The starting design is a 94-residue minibinder that lays several strands and their neighbouring loops against a zinc ribbon domain-containing protein from Coriobacteriia. Every structure and binding change described here is computed, not measured.

Target: MAEVEAFSVSRTLGLDEKVMIDEGRGSFVVVSGGRNWKSTNPDVIPLSQVTGAQVDFDESRSEETYLDDEGNRRSYVPPRYSYSYSSRVEVNVNNPWFDSFSIDVASGSTSMPHSLESEQARSAAQEICSALTTERERIHEEAEASRAPKTAMTCPHCGATTIPDASGCCEYCGGAMGA

Starting binder: QFDFDDDDSLTVKAYIYKPDDYDYQEILLERYGDLLALLNGKDTEFKFEFDGKTYTIPSNDPNVKVKALKLNDKILVEIYLEDGTVIMFSIEKQ

Co-folded model of the target and the binder:
């Protein structure tokens, strides 16, 4: 409740389902519409929990049929088709209770495959993936920057605590300190 | 009107849908300057060849319907020709 009320939308993505991001707090929500989305009390998800996101786009065809005067289903001659698409984002999270969820960005039917509408849906999903991945990386980088940088590390070769040189090597023994 | 500057590296494709066809033909266009000019409102036509046939996109034909959508790094344009052929152009930054 309180997290939703304090949520400040800085970015909105998606079509049918929307991803609203609070970049200042480093969190997002997934909502299915409406300007009154806060009243639905969606889960506020920390971007730091996101471990990955990927587009799940499917397109299929279905043969159209009609009912004849006797109620029997018949095919057209020549066959006619309609095309269904589904555009989703599969989000992976680092959470001990669950490991993923889906965002249903858009789905629909078209008269042709690879239509303008289906490409819009695919692009919207790609934009969400990019945003969640980019914002997660930004927050991780800010957290690392806000800690005292660990510039010195223990050389596995000689045991000295020292800062790797420009080549990544120990100043005492010359051994590679590694990543 | 669509804004692509001359310094952009573009991938331009055409998807050709014929009447009552289940499938489509995908073509990578190597020469597309006249297409960009046409989309920017110039009075020019765009032609390309595929499989022995020349496809022509006229600039001022009231019988040719056009739909367009600008996405982040991609512009999609559907052209509905008089014979029922639909051509979708995908113009994307590299």
């Amino acid at each position: 409740m309180a997290e939703v009320e304090a949520f400040s939308v800085s970015r909105t993505l998606g079509l049918d389902e929307k991803v609203m991001i609070d970049e200042g707090r480093g969190s997002f929500v997934v909502v299915s519409g409406g300007r009154n989305w806060k009243s639905t009390n969606p889960d506020v998800i920390p971007l730091s929990q996101v471990t990955g996101a990927q587009v799940d786009f499917d397109e299929s065809r279905s043969e159209e049929t009609y009912l004849d005067d006797e109620g029997n289903r018949r095919s057209y001659v020549p066959p006619r088709y309609s095309y269904s698409y589904s555009s989703r984002v599969e989000v992976n999270v680092n959470n001990p209770w669950f490991d993923s969820f889906s965002i249903d960005v858009a789905s629909g039917s078209t008269s042709m495959p690879h239509s303008l509408e289906s490409e819009q849906a695919r692009s919207a999903a790609q934009e969400i993936c990019s945003a969640l991945t980019t914002e997660r990386e930004r927050i991780h980088e800010e957290a690392e920057a806000s800690r005292a940088p660990k510039t010195a590390m223990t050389c596995p070769h000689c045991g000295a605590t020292t800062i790797p040189d420009a080549s990544g090597c120990c100043e005492y023994c010359g051994g590679a300190m590694g990543a | 009107q669509f804004d692509f500057d001359d310094d952009d590296s573009l991938t331009v494709k055409a998807y050709i849908y014929k009447p009552d066809d289940y499938d489509y033909q995908e073509i990578l266009l190597e020469r597309y300057g006249d297409l960009l000019a046409l989309l920017n409102g110039k009075d020019t036509e765009f032609k390309f060849e595929f499989d022995g046939k020349t496809y022509t996109i006229p600039s001022n034909d009231p019988n040719v319907k056009v739909k367009a959508l600008k996405l982040n790094d991609k512009i999609l344009v559907e052209i509905y020709l008089e014979d029922g052929t639909v051509i979708m152009f995908s113009i994307e930054k590299q």

The binder sits mainly on a target loop, M112 to S115, and the helix that follows. Binder Y15, Y17, Y24 and V86 cover the loop, with Y17 hydrogen bonding to its backbone. Along the helix lie binder L69, L71, L76 and E78, while K74 forms a salt bridge with target E119. Binder Y22 reaches a separate patch, target Y81 and Y83.

## Step 1: Y24→F/E78→I

Binder Y24 rests on target P113 and H114. Binder E78 touches target L116 and hydrogen bonds to its backbone, but lies near the like-charged E117. What happens when Y24→F/E78→I makes both nonpolar?

Result: The variant ranks far worse, with no reliable placement on the target. Lost polar interactions may be responsible, but the two mutations cannot be separated.

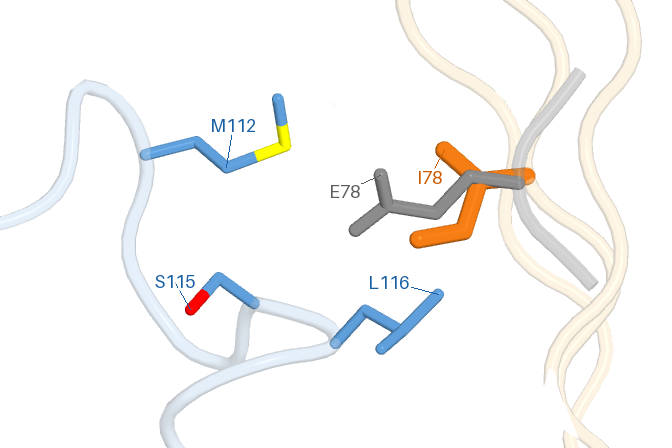
E78→I overlaid on the earlier pose, with the old side chain gray, the new one orange and target M112, S115 and L116 blue. Here and below, any dashes link polar atoms that lie close in one sampled model; a bond that most other predictions lack is treated as absent in the text.

## Step 2: P58→K/I87→V

Neither binder P58, in a loop, nor I87, in a strand, consistently touches the target. Does P58→K/I87→V matter?

Result: Predicted binding is about the same. The new residues make no lasting contact either, and the starting design stays.

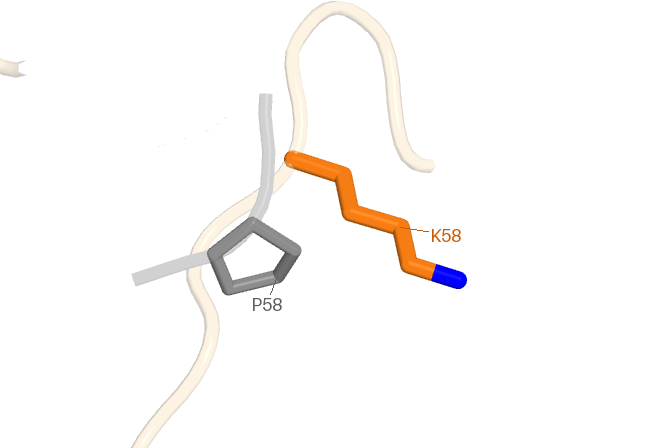
P58→K, with no target residue near enough to draw.

## Step 3: Y24→S

Y24→S removes the binder ring lying against target P113 and H114. Can a small polar residue stand in?

Result: The modelled interaction gets weaker, and the pose becomes uncertain. Proline and histidine offer good surfaces for an aromatic ring, and serine is probably too small to cover them.

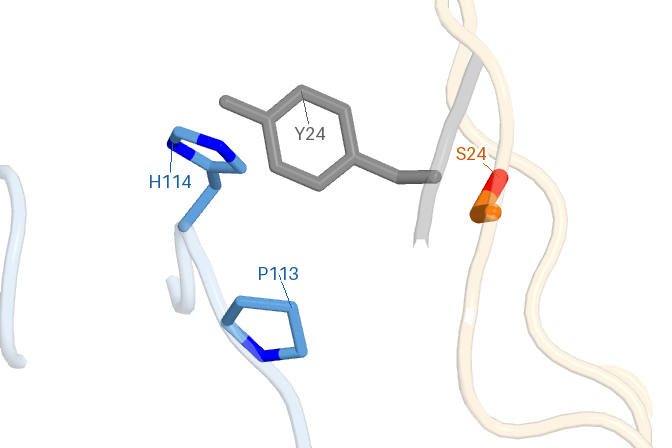
Y24→S beside target P113 and H114.

## Step 4: N72→W

Binder loop residue N72 only grazes E127 on the target helix. What does the extra bulk of N72→W do?

Result: It is predicted to boost binding and is carried forward. W72 lies along target S123, Q126, E127 and S130, hydrogen bonding to the backbone and side chain of S123. Binder D73 also gains a hydrogen bond to S123. The broad indole likely helps by covering helix surface that asparagine leaves open.

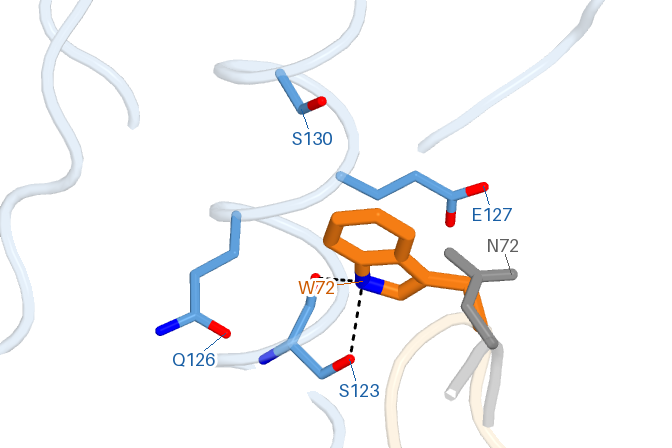
N72→W with target S123, Q126, E127 and S130.

## Step 5: L71→K/W72→F

Binder L71 touches target Q120 and S123, next to W72's patch. How does L71→K/W72→F, a charge beside a smaller ring, fare?

Result: It scores far below the best design so far and finds no dependable pose. Phenylalanine lacks the indole's hydrogen bond donor, and lysine may be costly to bury; either could contribute.

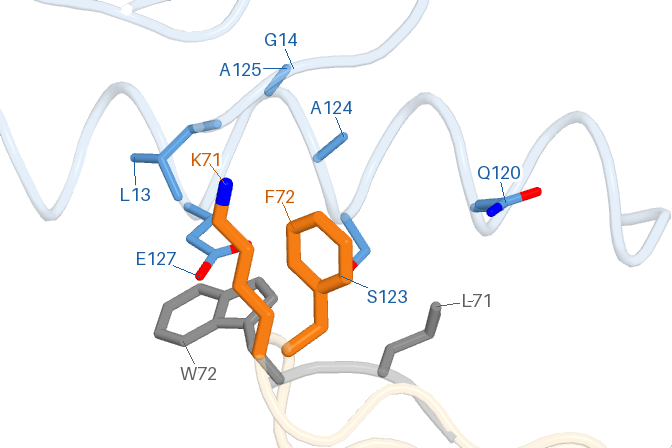
L71→K/W72→F overlaid on the earlier pose, near target residues including Q120, S123 and E127.

## Step 6: W72→N/Y80→K

Binder W72 spans target S123 to S130, while strand residue Y80 just brushes target M112. What follows from W72→N/Y80→K?

Result: The variant is expected to be a far weaker binder. N72 hydrogen bonds to target E127, but the tryptophan's packing is gone and K80 holds no contact. Binder Y15, L71 and D73 also lose interactions. Undoing step 4 probably explains part of the fall, though K80 may add to it.

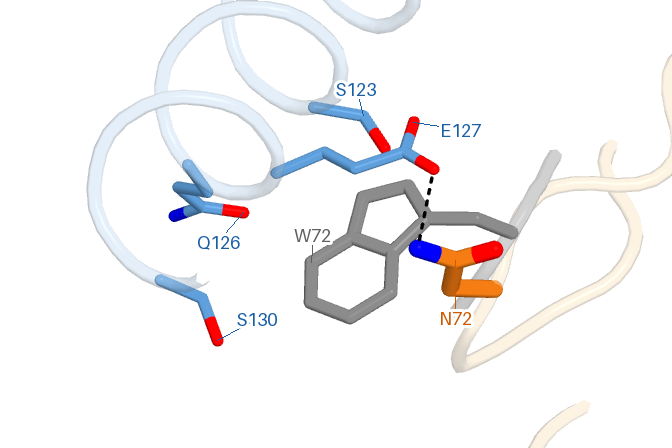
W72→N with target S123, Q126, E127 and S130.

## Step 7: K74→Y/E78→L

Binder K74 pairs with target E119, and binder E78 bonds to the backbone of target L116. Can K74→Y/E78→L trade these charges for hydrophobic surface?

Result: The modelled interaction gets much weaker, leaving no trustworthy pose. Tyrosine cannot form the salt bridge, nor leucine the side-chain hydrogen bond, and either loss could matter.

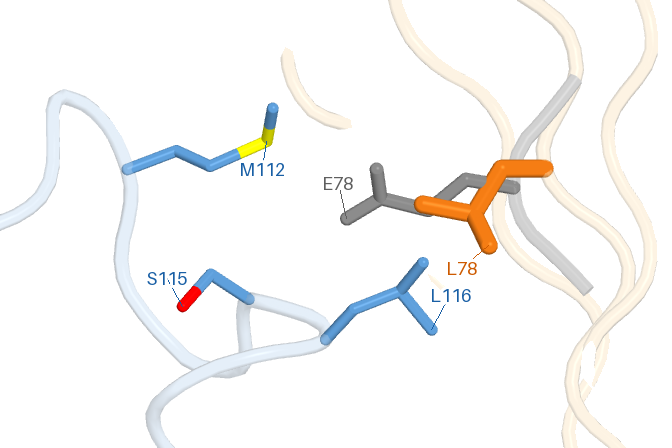
E78→L overlaid on the earlier pose, beside target M112, S115 and L116.

## Step 8: L76→A/M88→N

On neighbouring binder strands, L76 contacts target L116 and E119, and M88 contacts target H114. What comes of shrinking both with L76→A/M88→N?

Result: The pair ranks better and is kept. A76 only skims its old partners, while N88 hydrogen bonds to the backbone of target H114, as binder Y17 ceases to. Binder L71 now reaches target E119, and W72 bonds to target S123 through its own backbone instead of its ring. Smaller side chains may let the sheet settle differently, but neither mutation alone can be credited.

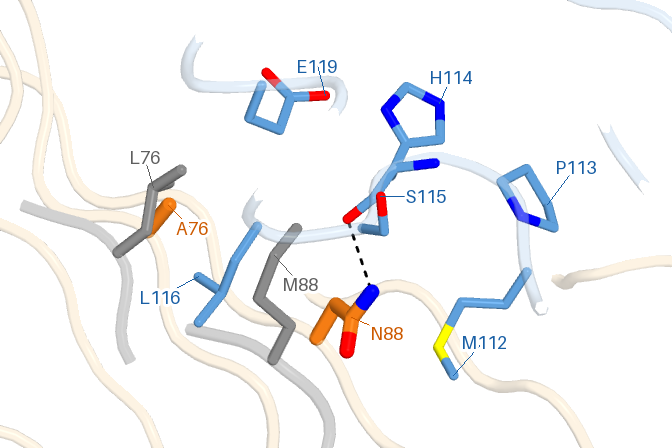
L76→A/M88→N with target M112 through L116 and E119.

## Step 9: L71→Y

Binder L71 now nestles among target E119, Q120 and S123. Does the aromatic ring of L71→Y suit this spot?

Result: The mutation is predicted to diminish binding sharply, and no clear pose emerges. Tyrosine is probably too large for a site that seems to suit a compact nonpolar side chain.

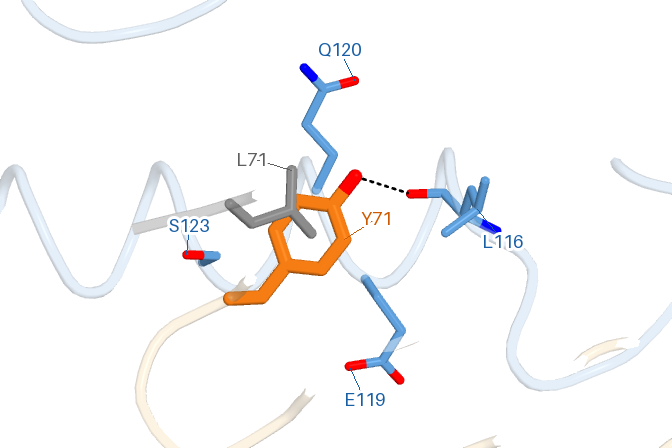
L71→Y with target L116, E119, Q120 and S123.

## Step 10: V77→A/S90→T

In the binder's strands, V77 scarcely reaches target L116 and S90 has no regular partner. Does V77→A/S90→T make a difference?

Result: This variant is expected to be a stronger binder and becomes the best design so far. T90 now presses against target E119, while A77 remains marginal. Threonine's extra methyl group is a plausible cause, although an indirect effect of A77 is also possible.

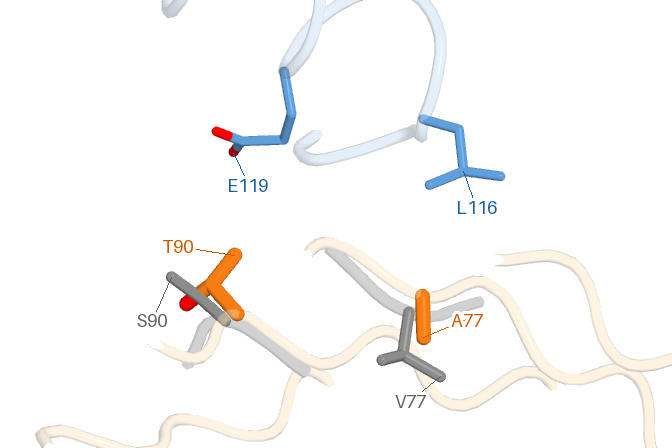
V77→A/S90→T with target L116 and E119.

## Step 11: L69→V

Binder strand residue L69 by now makes only glancing contact with target L116 and Q120. What if L69→V shortens it?

Result: The ranking hardly moves, and L69 stays. V69 still grazes L116; binder A76 gains contact with target E119, while E78 loses target M112. The position appears peripheral.

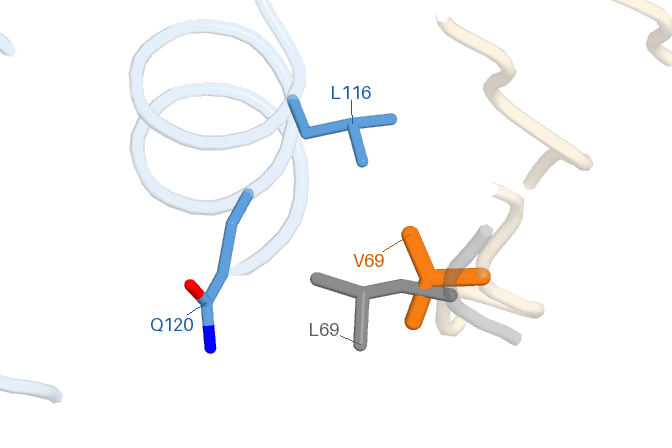
L69→V with target L116 and Q120.

## Step 12: E78→D

Binder E78 lies across target M112, S115 and L116. Is the same charge on a shorter chain, E78→D, equivalent?

Result: It scores below the best design so far. D78 keeps only L116, although binder N88 gains packing against target H114. Glutamate's reach therefore seems to matter, beyond its charge.

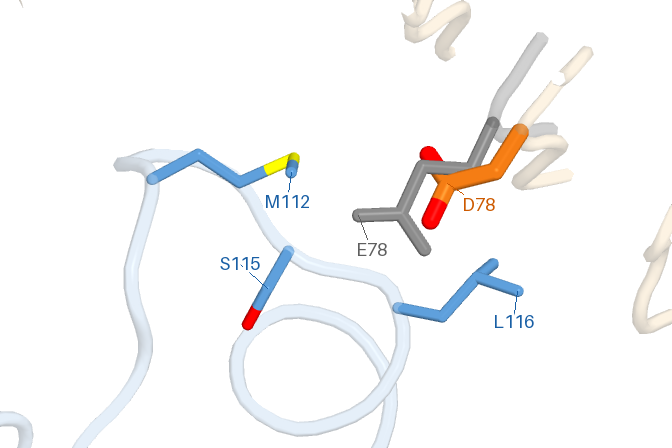
E78→D with target M112, S115 and L116.

## Step 13: L71→N/Y80→R

Binder L71 meets target E119, Q120 and S123, and Y80 now leans on target M112. How do these sites take the more polar L71→N/Y80→R?

Result: The design ranks far worse and cannot be placed with confidence. Both mutations plausibly sacrifice hydrophobic packing, in unknown shares.

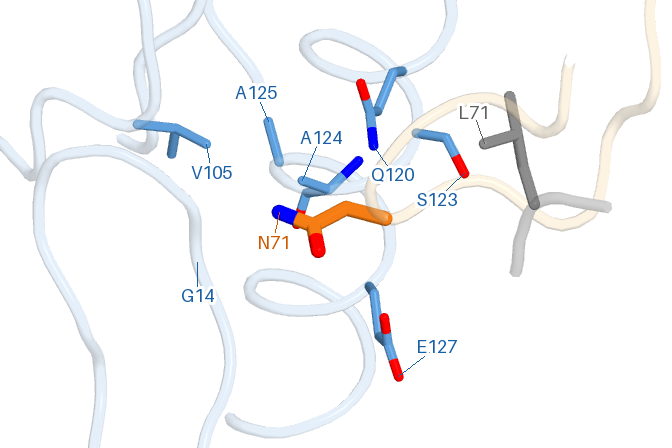
L71→N overlaid on the earlier pose, near target residues including Q120, S123 and A124.

## Step 14: N88→L

Binder N88 hydrogen bonds to the backbone of target H114. What happens when N88→L takes away its amide?

Result: The modelled interaction holds about level, and N88 is retained. L88 sits against target H114 and S115, and binder Y17 regains its bond to the H114 backbone. Binder Y22 and K67 lose contact with target Y81 and L116, respectively. Gains and losses may simply cancel.

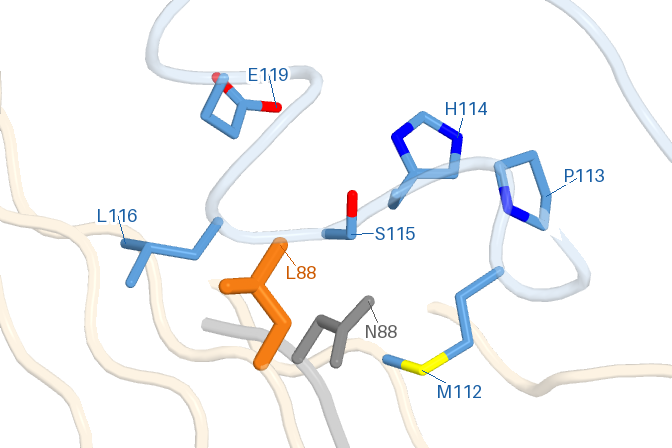
N88→L with target M112 through L116 and E119.

## Step 15: L69→N

Binder L69 still only brushes target L116 and Q120. Does making it polar, with L69→N, change anything?

Result: It scores about even with the best design so far and is not adopted. The contacts shift as they do with valine, again suggesting that this side chain contributes little.

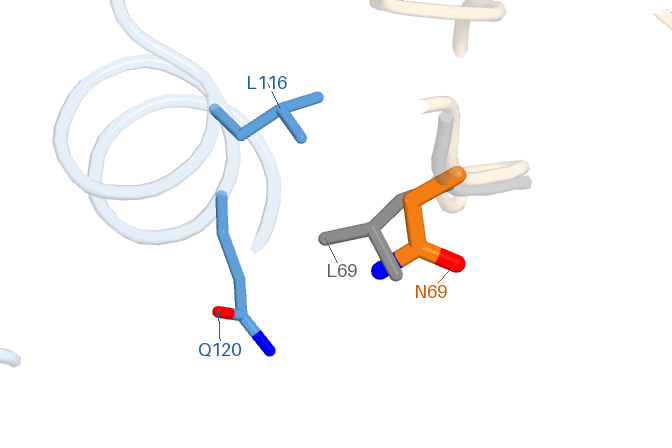
L69→N with target L116 and Q120.

## Step 16: W72→N/E78→Q

Binder W72 covers target Q126, E127 and S130, and E78 spans target M112, S115 and L116. Can the amides of W72→N/E78→Q do those jobs?

Result: The pair is predicted to diminish binding greatly. N72 touches only E127, and Q78 only L116, whose backbone it hydrogen bonds to. Binder Y17 loses packing on target P113. New contacts, including a salt bridge from binder D23 to target R61, do not compensate. Losing the indole likely hurts, while the effect of Q78 alone is unknown.

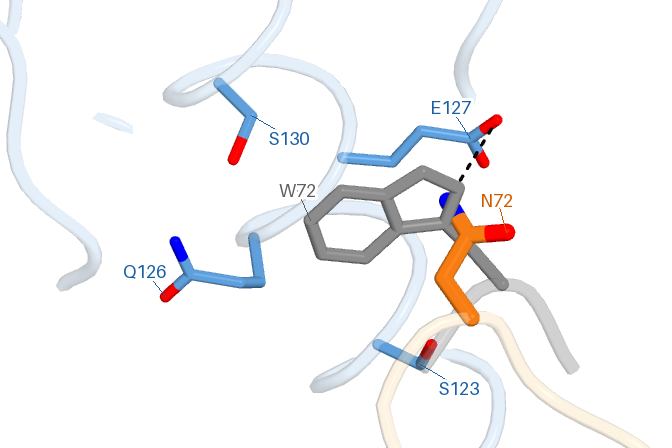
W72→N with target S123, Q126, E127 and S130.

## The resulting design

The best design overall comes from step 10. It carries N72→W/L76→A/V77→A/M88→N/S90→T, ranks far better than the start and has a confidently predicted interface.

Final binder: QFDFDDDDSLTVKAYIYKPDDYDYQEILLERYGDLLALLNGKDTEFKFEFDGKTYTIPSNDPNVKVKALKLWDKIAAEIYLEDGTVINFTIEKQ

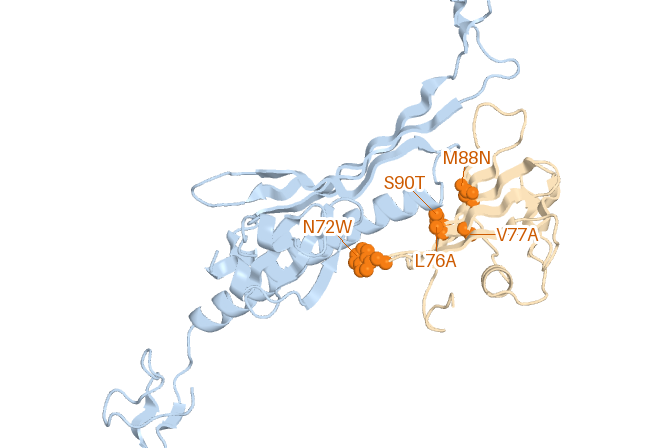
The final complex, with the target pale blue, the binder pale orange and side chains that differ from the start as orange spheres.

The predictions favor a binder that covers both the target's M112 to S115 loop and the helix after it. On the loop, they favor aromatic packing, tested most directly at binder Y24 and accompanied by Y15, Y17 and Y80, along with glutamate's reach at 78. On the helix, they favor tryptophan at binder position 72 and leucine at 71, with D73 bonding to target S123 and K74 pairing with target E119.

In the binder's sheet, A76 with N88 and A77 with T90 are favored as pairs, though 88 also accepts leucine, and 69 tolerates valine or asparagine. The predictions argue against serine at 24, aspartate at 78 and tyrosine at 71. On the less direct evidence of paired mutations, they also disfavor removing W72, making 71 polar, making 78 hydrophobic, placing a positive charge at 80 or giving up the K74 salt bridge.